Mutating a nanobody against a HIRAN domain-containing protein

The target is a bacterial HIRAN domain-containing protein: MGSTGSGNFSDYKRNIGNADQGGDSGQDRCSKAFNSSLEEVQTCQYFTNHGIVPPIGTEVHVNFIRPRLAVTDSNGFCIGYLPTSFNYLKACMDDNFNYEGIVSSSSNNPLPFVSVDIVHI

The starting nanobody, numbered sequentially along its chain: EVQVVESGGGLVQPGGSLRLSCAASGFSFTLVLVNLGWYRQAPGNQHERVAIIKYDGSPKYPDSVKGRFTISRDNAKNTGYLQMNSLKSEDTAVYYCAAYVFERGIEEYWGQGTQVTVSS

None of these binders has been made or assayed; all structures and outcomes are predictions.

Problem: What happens if the binder changes K to M at position 60 and E to S at position 107?

Solution: Predicted binding is greatly reduced. Binder K60 only grazes target N98 and I121, and E107 grazes target S6, yet the mutant cannot be placed reliably. Such faint contacts do not explain the loss.

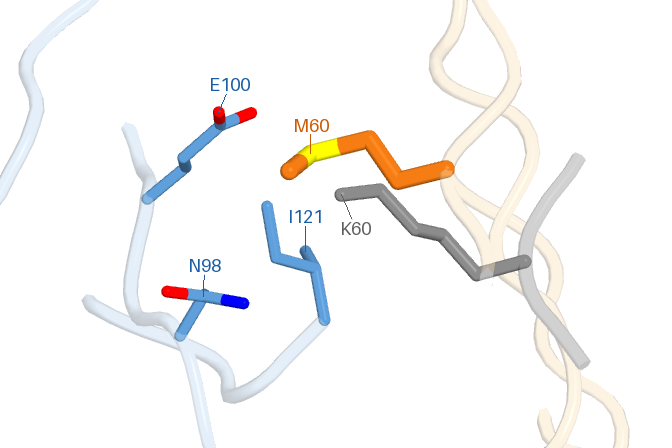
K to M at position 60 near target N98, E100 and I121, with the old side chain gray, the new orange and the target blue. Only one of the repeated predictions is pictured each time, with dashes for its possible hydrogen bonds; some don't hold up in repeat predictions, and the text doesn't count them.

Problem: How about N to M at position 35 with Y to L at position 100?

Solution: The design ranks far lower, with an uncertain pose. Binder N35 brushes target V119 and I121, while Y100 rests against target A33 and V119 and hydrogen bonds to the S31 backbone. Leucine cannot supply that bond, though either mutation could be responsible.

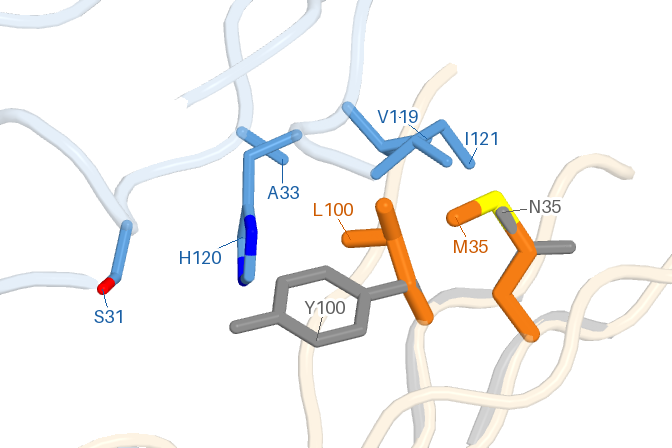
Y to L at position 100 and N to M at position 35, overlaid on the earlier pose near target S31, A33 and V119.

Problem: What does K to R at position 54, in CDR2, do?

Solution: It is computed to be strongly unfavorable. Binder K54 forms salt bridges with target E59 and E100 and lies against I121. Arginine keeps the charge but yields no dependable pose, suggesting that shape matters too.

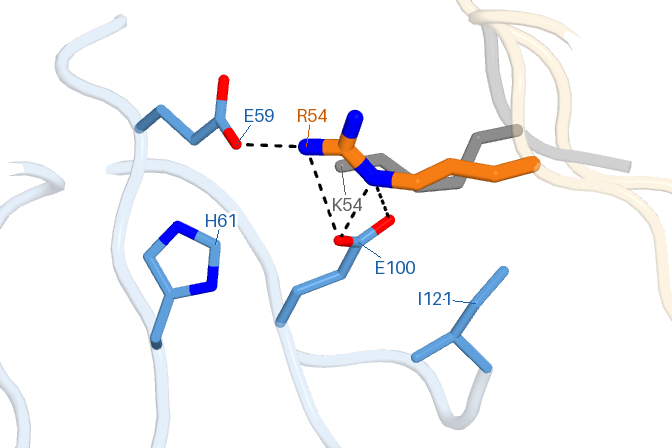
K to R at position 54 near target E59, E100 and I121.

Problem: And K to Y at position 54?

Solution: This ranks far lower, and its placement is unclear. Tyrosine is bulky and neutral, so it probably suits the target's two glutamates poorly.

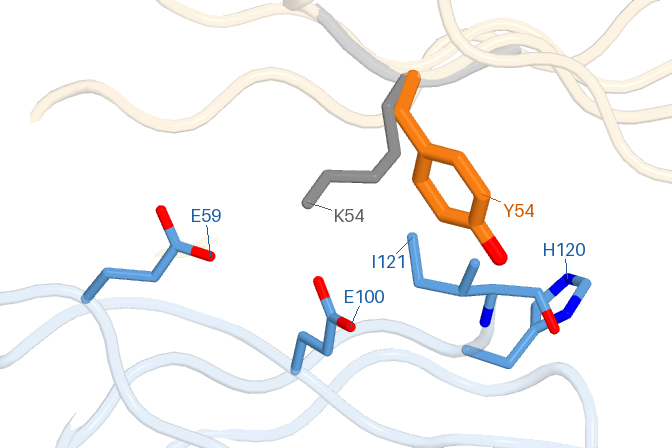
K to Y at position 54, overlaid on the earlier pose near target E59 and E100.

Problem: What follows from K to R at position 60 with I to V at position 106?

Solution: Predicted binding is improved, and this becomes the baseline. In CDR3, V106 keeps isoleucine's contacts with target A33, F34 and D117, including a backbone hydrogen bond to D117, but leaves V119. R60 only skims target I121. The binder shifts, and F102 loses target G101. The smaller valine may let the loop settle better, but its effect is not isolated.

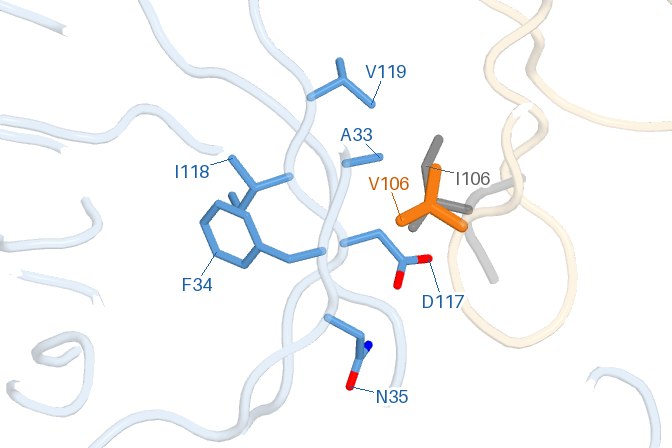
I to V at position 106 near target A33, F34, D117 and V119.

Problem: What about L to V at position 33 with V to E at position 106?

Solution: The pair is computed to be highly unfavorable, leaving the pose unresolved. Binder L33 hardly reaches target I102. The likelier cause is glutamate, which would bring negative charge beside target D117 and hydrophobic F34.

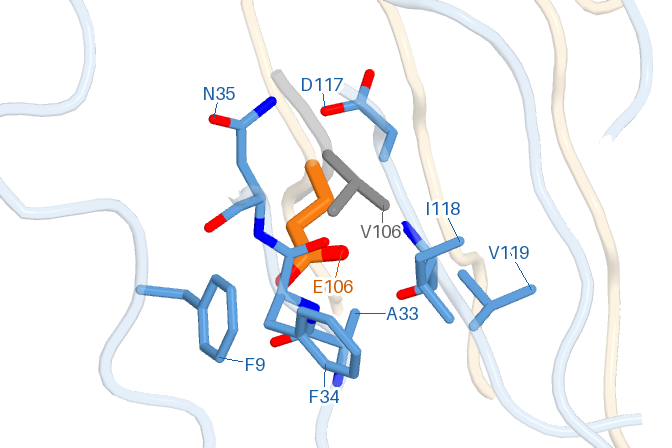
V to E at position 106, overlaid on the earlier pose near target F34 and D117.

Problem: What if L to V at position 33 comes with R to S at position 104?

Solution: Predicted binding is sharply reduced, with no reliable placement. Binder R104 has no consistent partner and L33 only a marginal one, so the contacts offer little explanation.

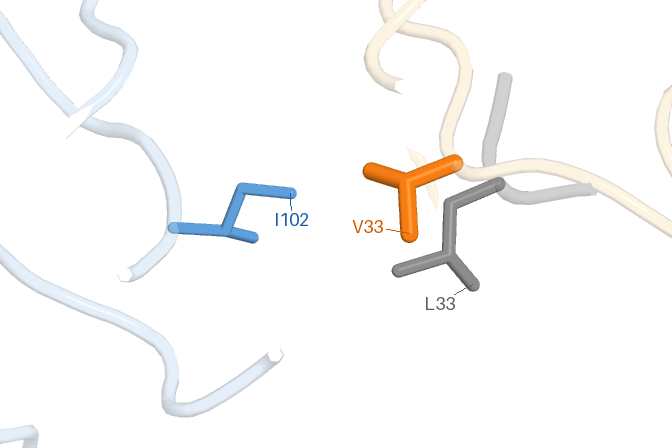
L to V at position 33 near target I102.

Problem: How does Y to M at position 100 fare alone?

Solution: It ranks much lower. In this baseline, Y100 lies against target A33, V119 and H120 and hydrogen bonds to H120. Methionine retains only V119, although the shifted binder gains a bond from R49 to the target I121 backbone. Tyrosine's ring and hydroxyl seem hard to replace with a flexible chain.

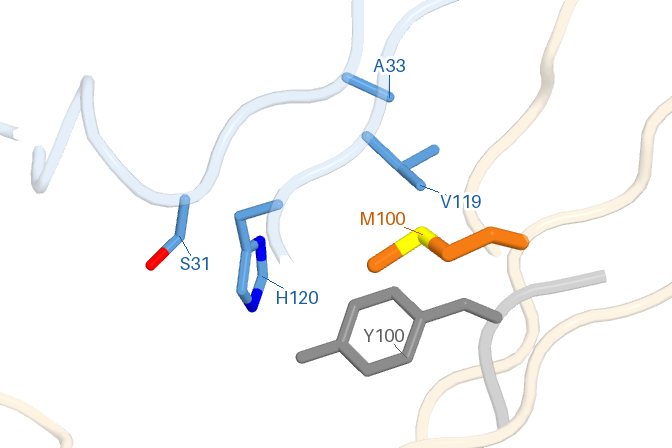
Y to M at position 100 near target A33, V119 and H120.

Problem: What comes of R to G at position 60 with V to D at position 106?

Solution: Predicted binding is heavily reduced, and no trustworthy pose emerges. R60 has little contact to lose, whereas aspartate would replace valine's nonpolar packing with an acid beside target D117. Repulsion is plausible, though glycine may contribute.

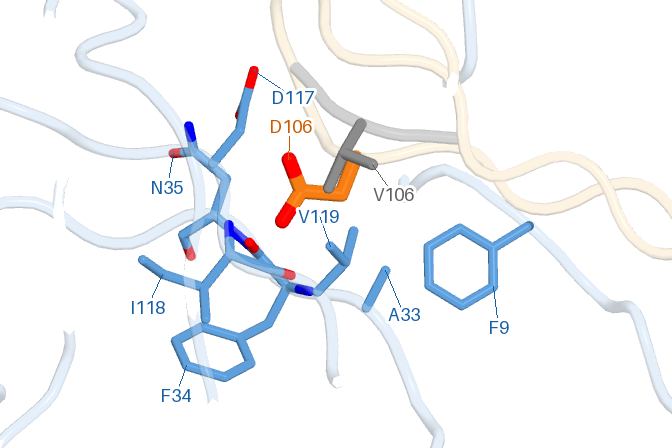
V to D at position 106, overlaid on the earlier pose near target F34 and D117.

Problem: And G to S at position 105 with V to I at position 106?

Solution: The design ranks far lower, with its placement in doubt. G105 only brushes target D117, and isoleucine fits at 106 in the starting design. Perhaps serine restricts the loop, or the shifted pose prefers valine.

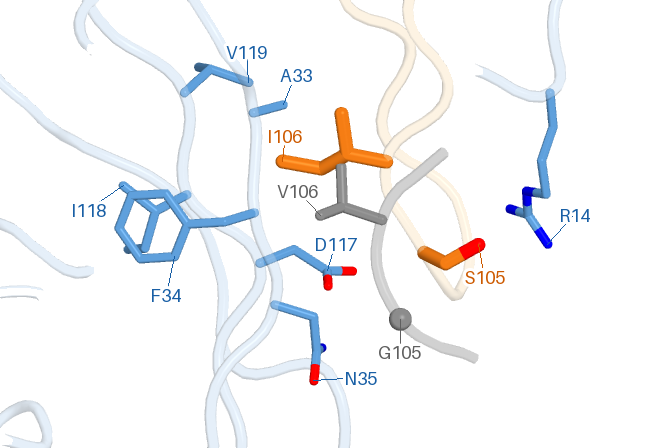
V to I at position 106 and G to S at position 105 near target F34, N35 and D117.

Problem: What happens with R to K at position 60 and G to R at position 105?

Solution: This is computed to be favorable and becomes the baseline, retaining V106. As the pose shifts, the restored K60 settles against target I121, and R105 lies against target N35, beyond glycine's reach. Either added contact may help.

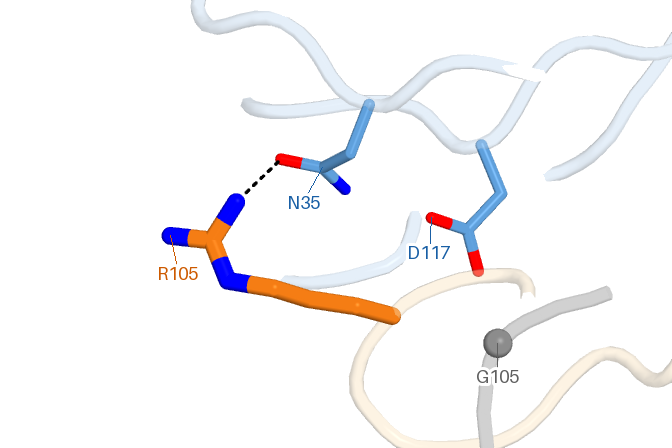
G to R at position 105 near target N35 and D117.

Problem: On this baseline, what does K to R at position 54 do?

Solution: Predicted binding is reduced. Arginine keeps the salt bridges to target E59 and E100 and the contact with I121, while Y100 gains a hydrogen bond to target H120 in a shifted pose. These contacts do not account for the decline.

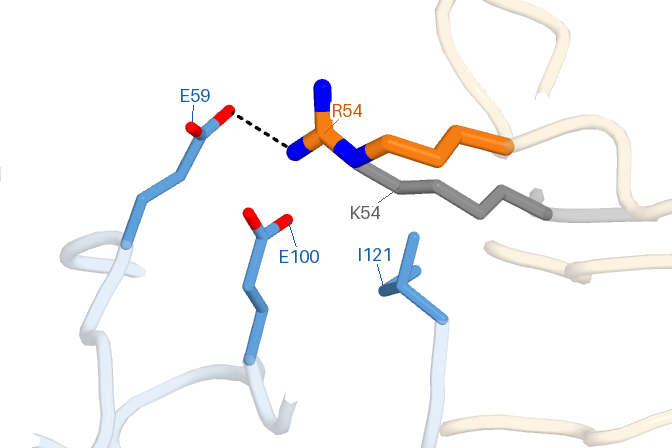
K to R at position 54 beside target E59, E100 and I121.

Problem: How about L to R at position 33 with K to R at position 60?

Solution: Predicted binding is essentially unchanged, so the baseline stays. R33 trades packing against target I102 for a salt bridge with E59. R60 hydrogen bonds to target N96 and I121 and adds contact with N98. In the shifted pose, R105 gains target S104 and a salt bridge with D117. However, K54 loses its bridge to target E59, Y100 loses target A33, and F102 loses target D117. Gains and losses apparently cancel.

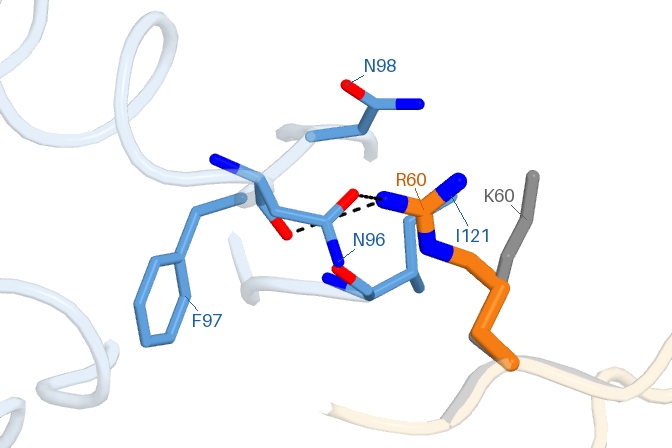
K to R at position 60 near target N96, N98 and I121, with the old binder overlaid on the new pose.

Problem: What follows from N to S at position 35 with Y to T at position 55?

Solution: The design ranks far lower and lacks a clear pose. Binder N35 makes only glancing contacts, but Y55 hydrogen bonds to target E59 and leans on I102. Threonine is probably too short to do both.

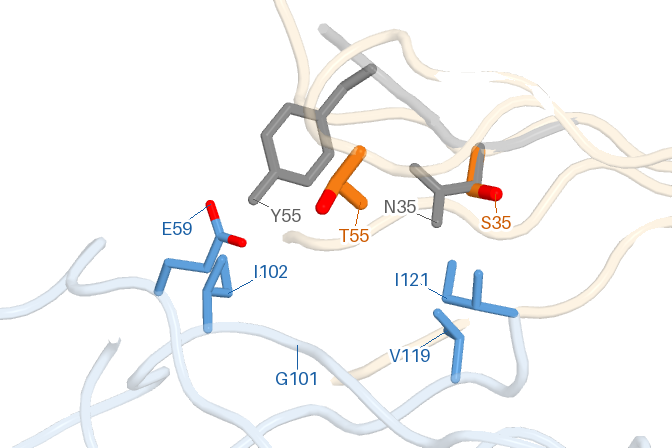
Y to T at position 55 and N to S at position 35, overlaid on the earlier pose near target E59, I102 and I121.

Problem: What about Y to R at position 100 with R to N at position 104?

Solution: This is computed to be very unfavorable, with no convincing placement. Binder R104 merely skims the target, whereas Y100 bonds to the target S31 backbone and covers A33 and V119. A charge may suit that nonpolar patch poorly.

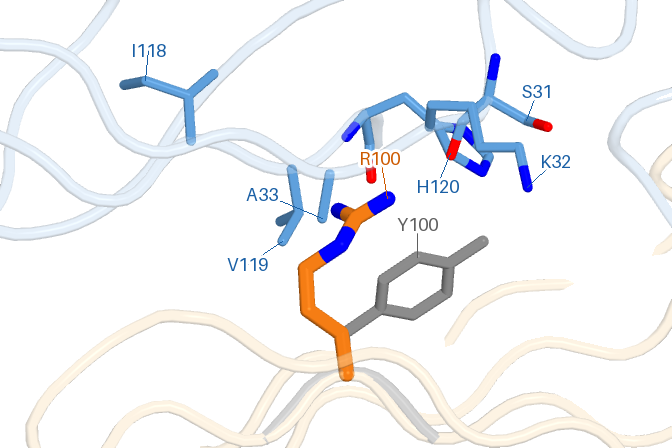
Y to R at position 100, overlaid on the earlier pose near target S31, A33 and V119.

Problem: And Y to R at position 55 with R to Y at position 104?

Solution: Predicted binding is greatly reduced, and the pose is uncertain. Arginine could in principle pair with target E59, but may not replace the ring against I102. The mutation at peripheral binder position 104 could also contribute.

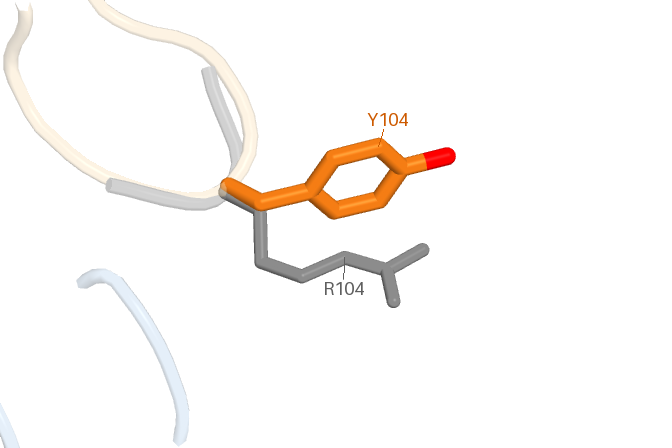
R to Y at position 104, overlaid on the earlier pose, with no target residue close enough to draw.

Problem: What does E to G at position 103 do?

Solution: It ranks higher and becomes the baseline. E103 only grazes target D117, whereas G103 bonds to it through the backbone. The binder shifts, its R104 backbone gains a hydrogen bond to target N35, and H47 loses one to target D28. Removing a like charge and freeing the backbone probably lets CDR3 approach more closely.

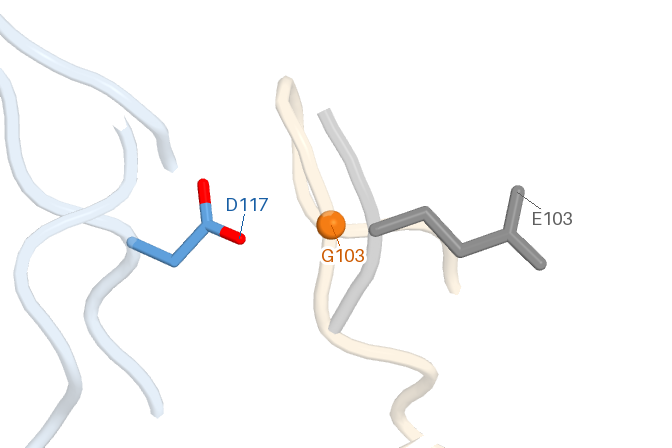
E to G at position 103 near target D117, with the old binder overlaid on the new pose.

The best design carries E to G at position 103, G to R at position 105 and I to V at position 106, and ranks far above the start with a confidently predicted interface: EVQVVESGGGLVQPGGSLRLSCAASGFSFTLVLVNLGWYRQAPGNQHERVAIIKYDGSPKYPDSVKGRFTISRDNAKNTGYLQMNSLKSEDTAVYYCAAYVFGRRVEEYWGQGTQVTVSS

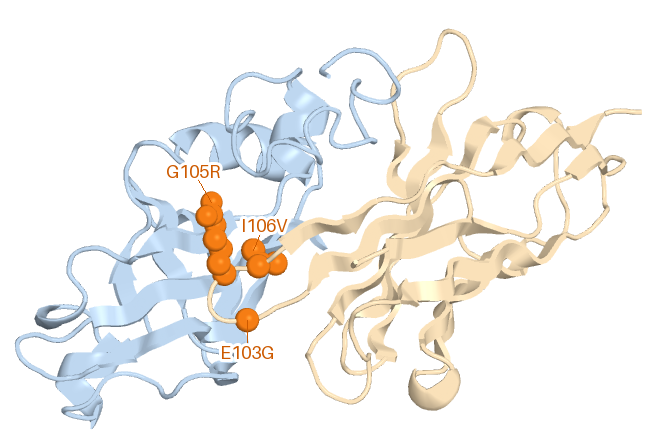
The final complex, with the target pale blue, the binder pale orange and the changed side chains as orange spheres.

Against this target, the predictions favor a CDR3 that covers target A33, F34, I102 and V119 with binder Y100, F102 and a compact hydrophobic residue at 106. They also favor glycine at 103, bonding to target D117 through its backbone, and probably arginine at 105 against target N35. In CDR2, they prefer lysine at 54 between target E59 and E100, with tyrosine at 55. Binder Y39, R49 and I52 surround target H120, though no mutation probes them.

The predictions argue against replacing binder K54 or Y100 and, less certainly, against losing Y55 or placing acids near target D117. Extra salt bridges and hydrogen bonds need not improve predicted binding when they come at the expense of existing contacts.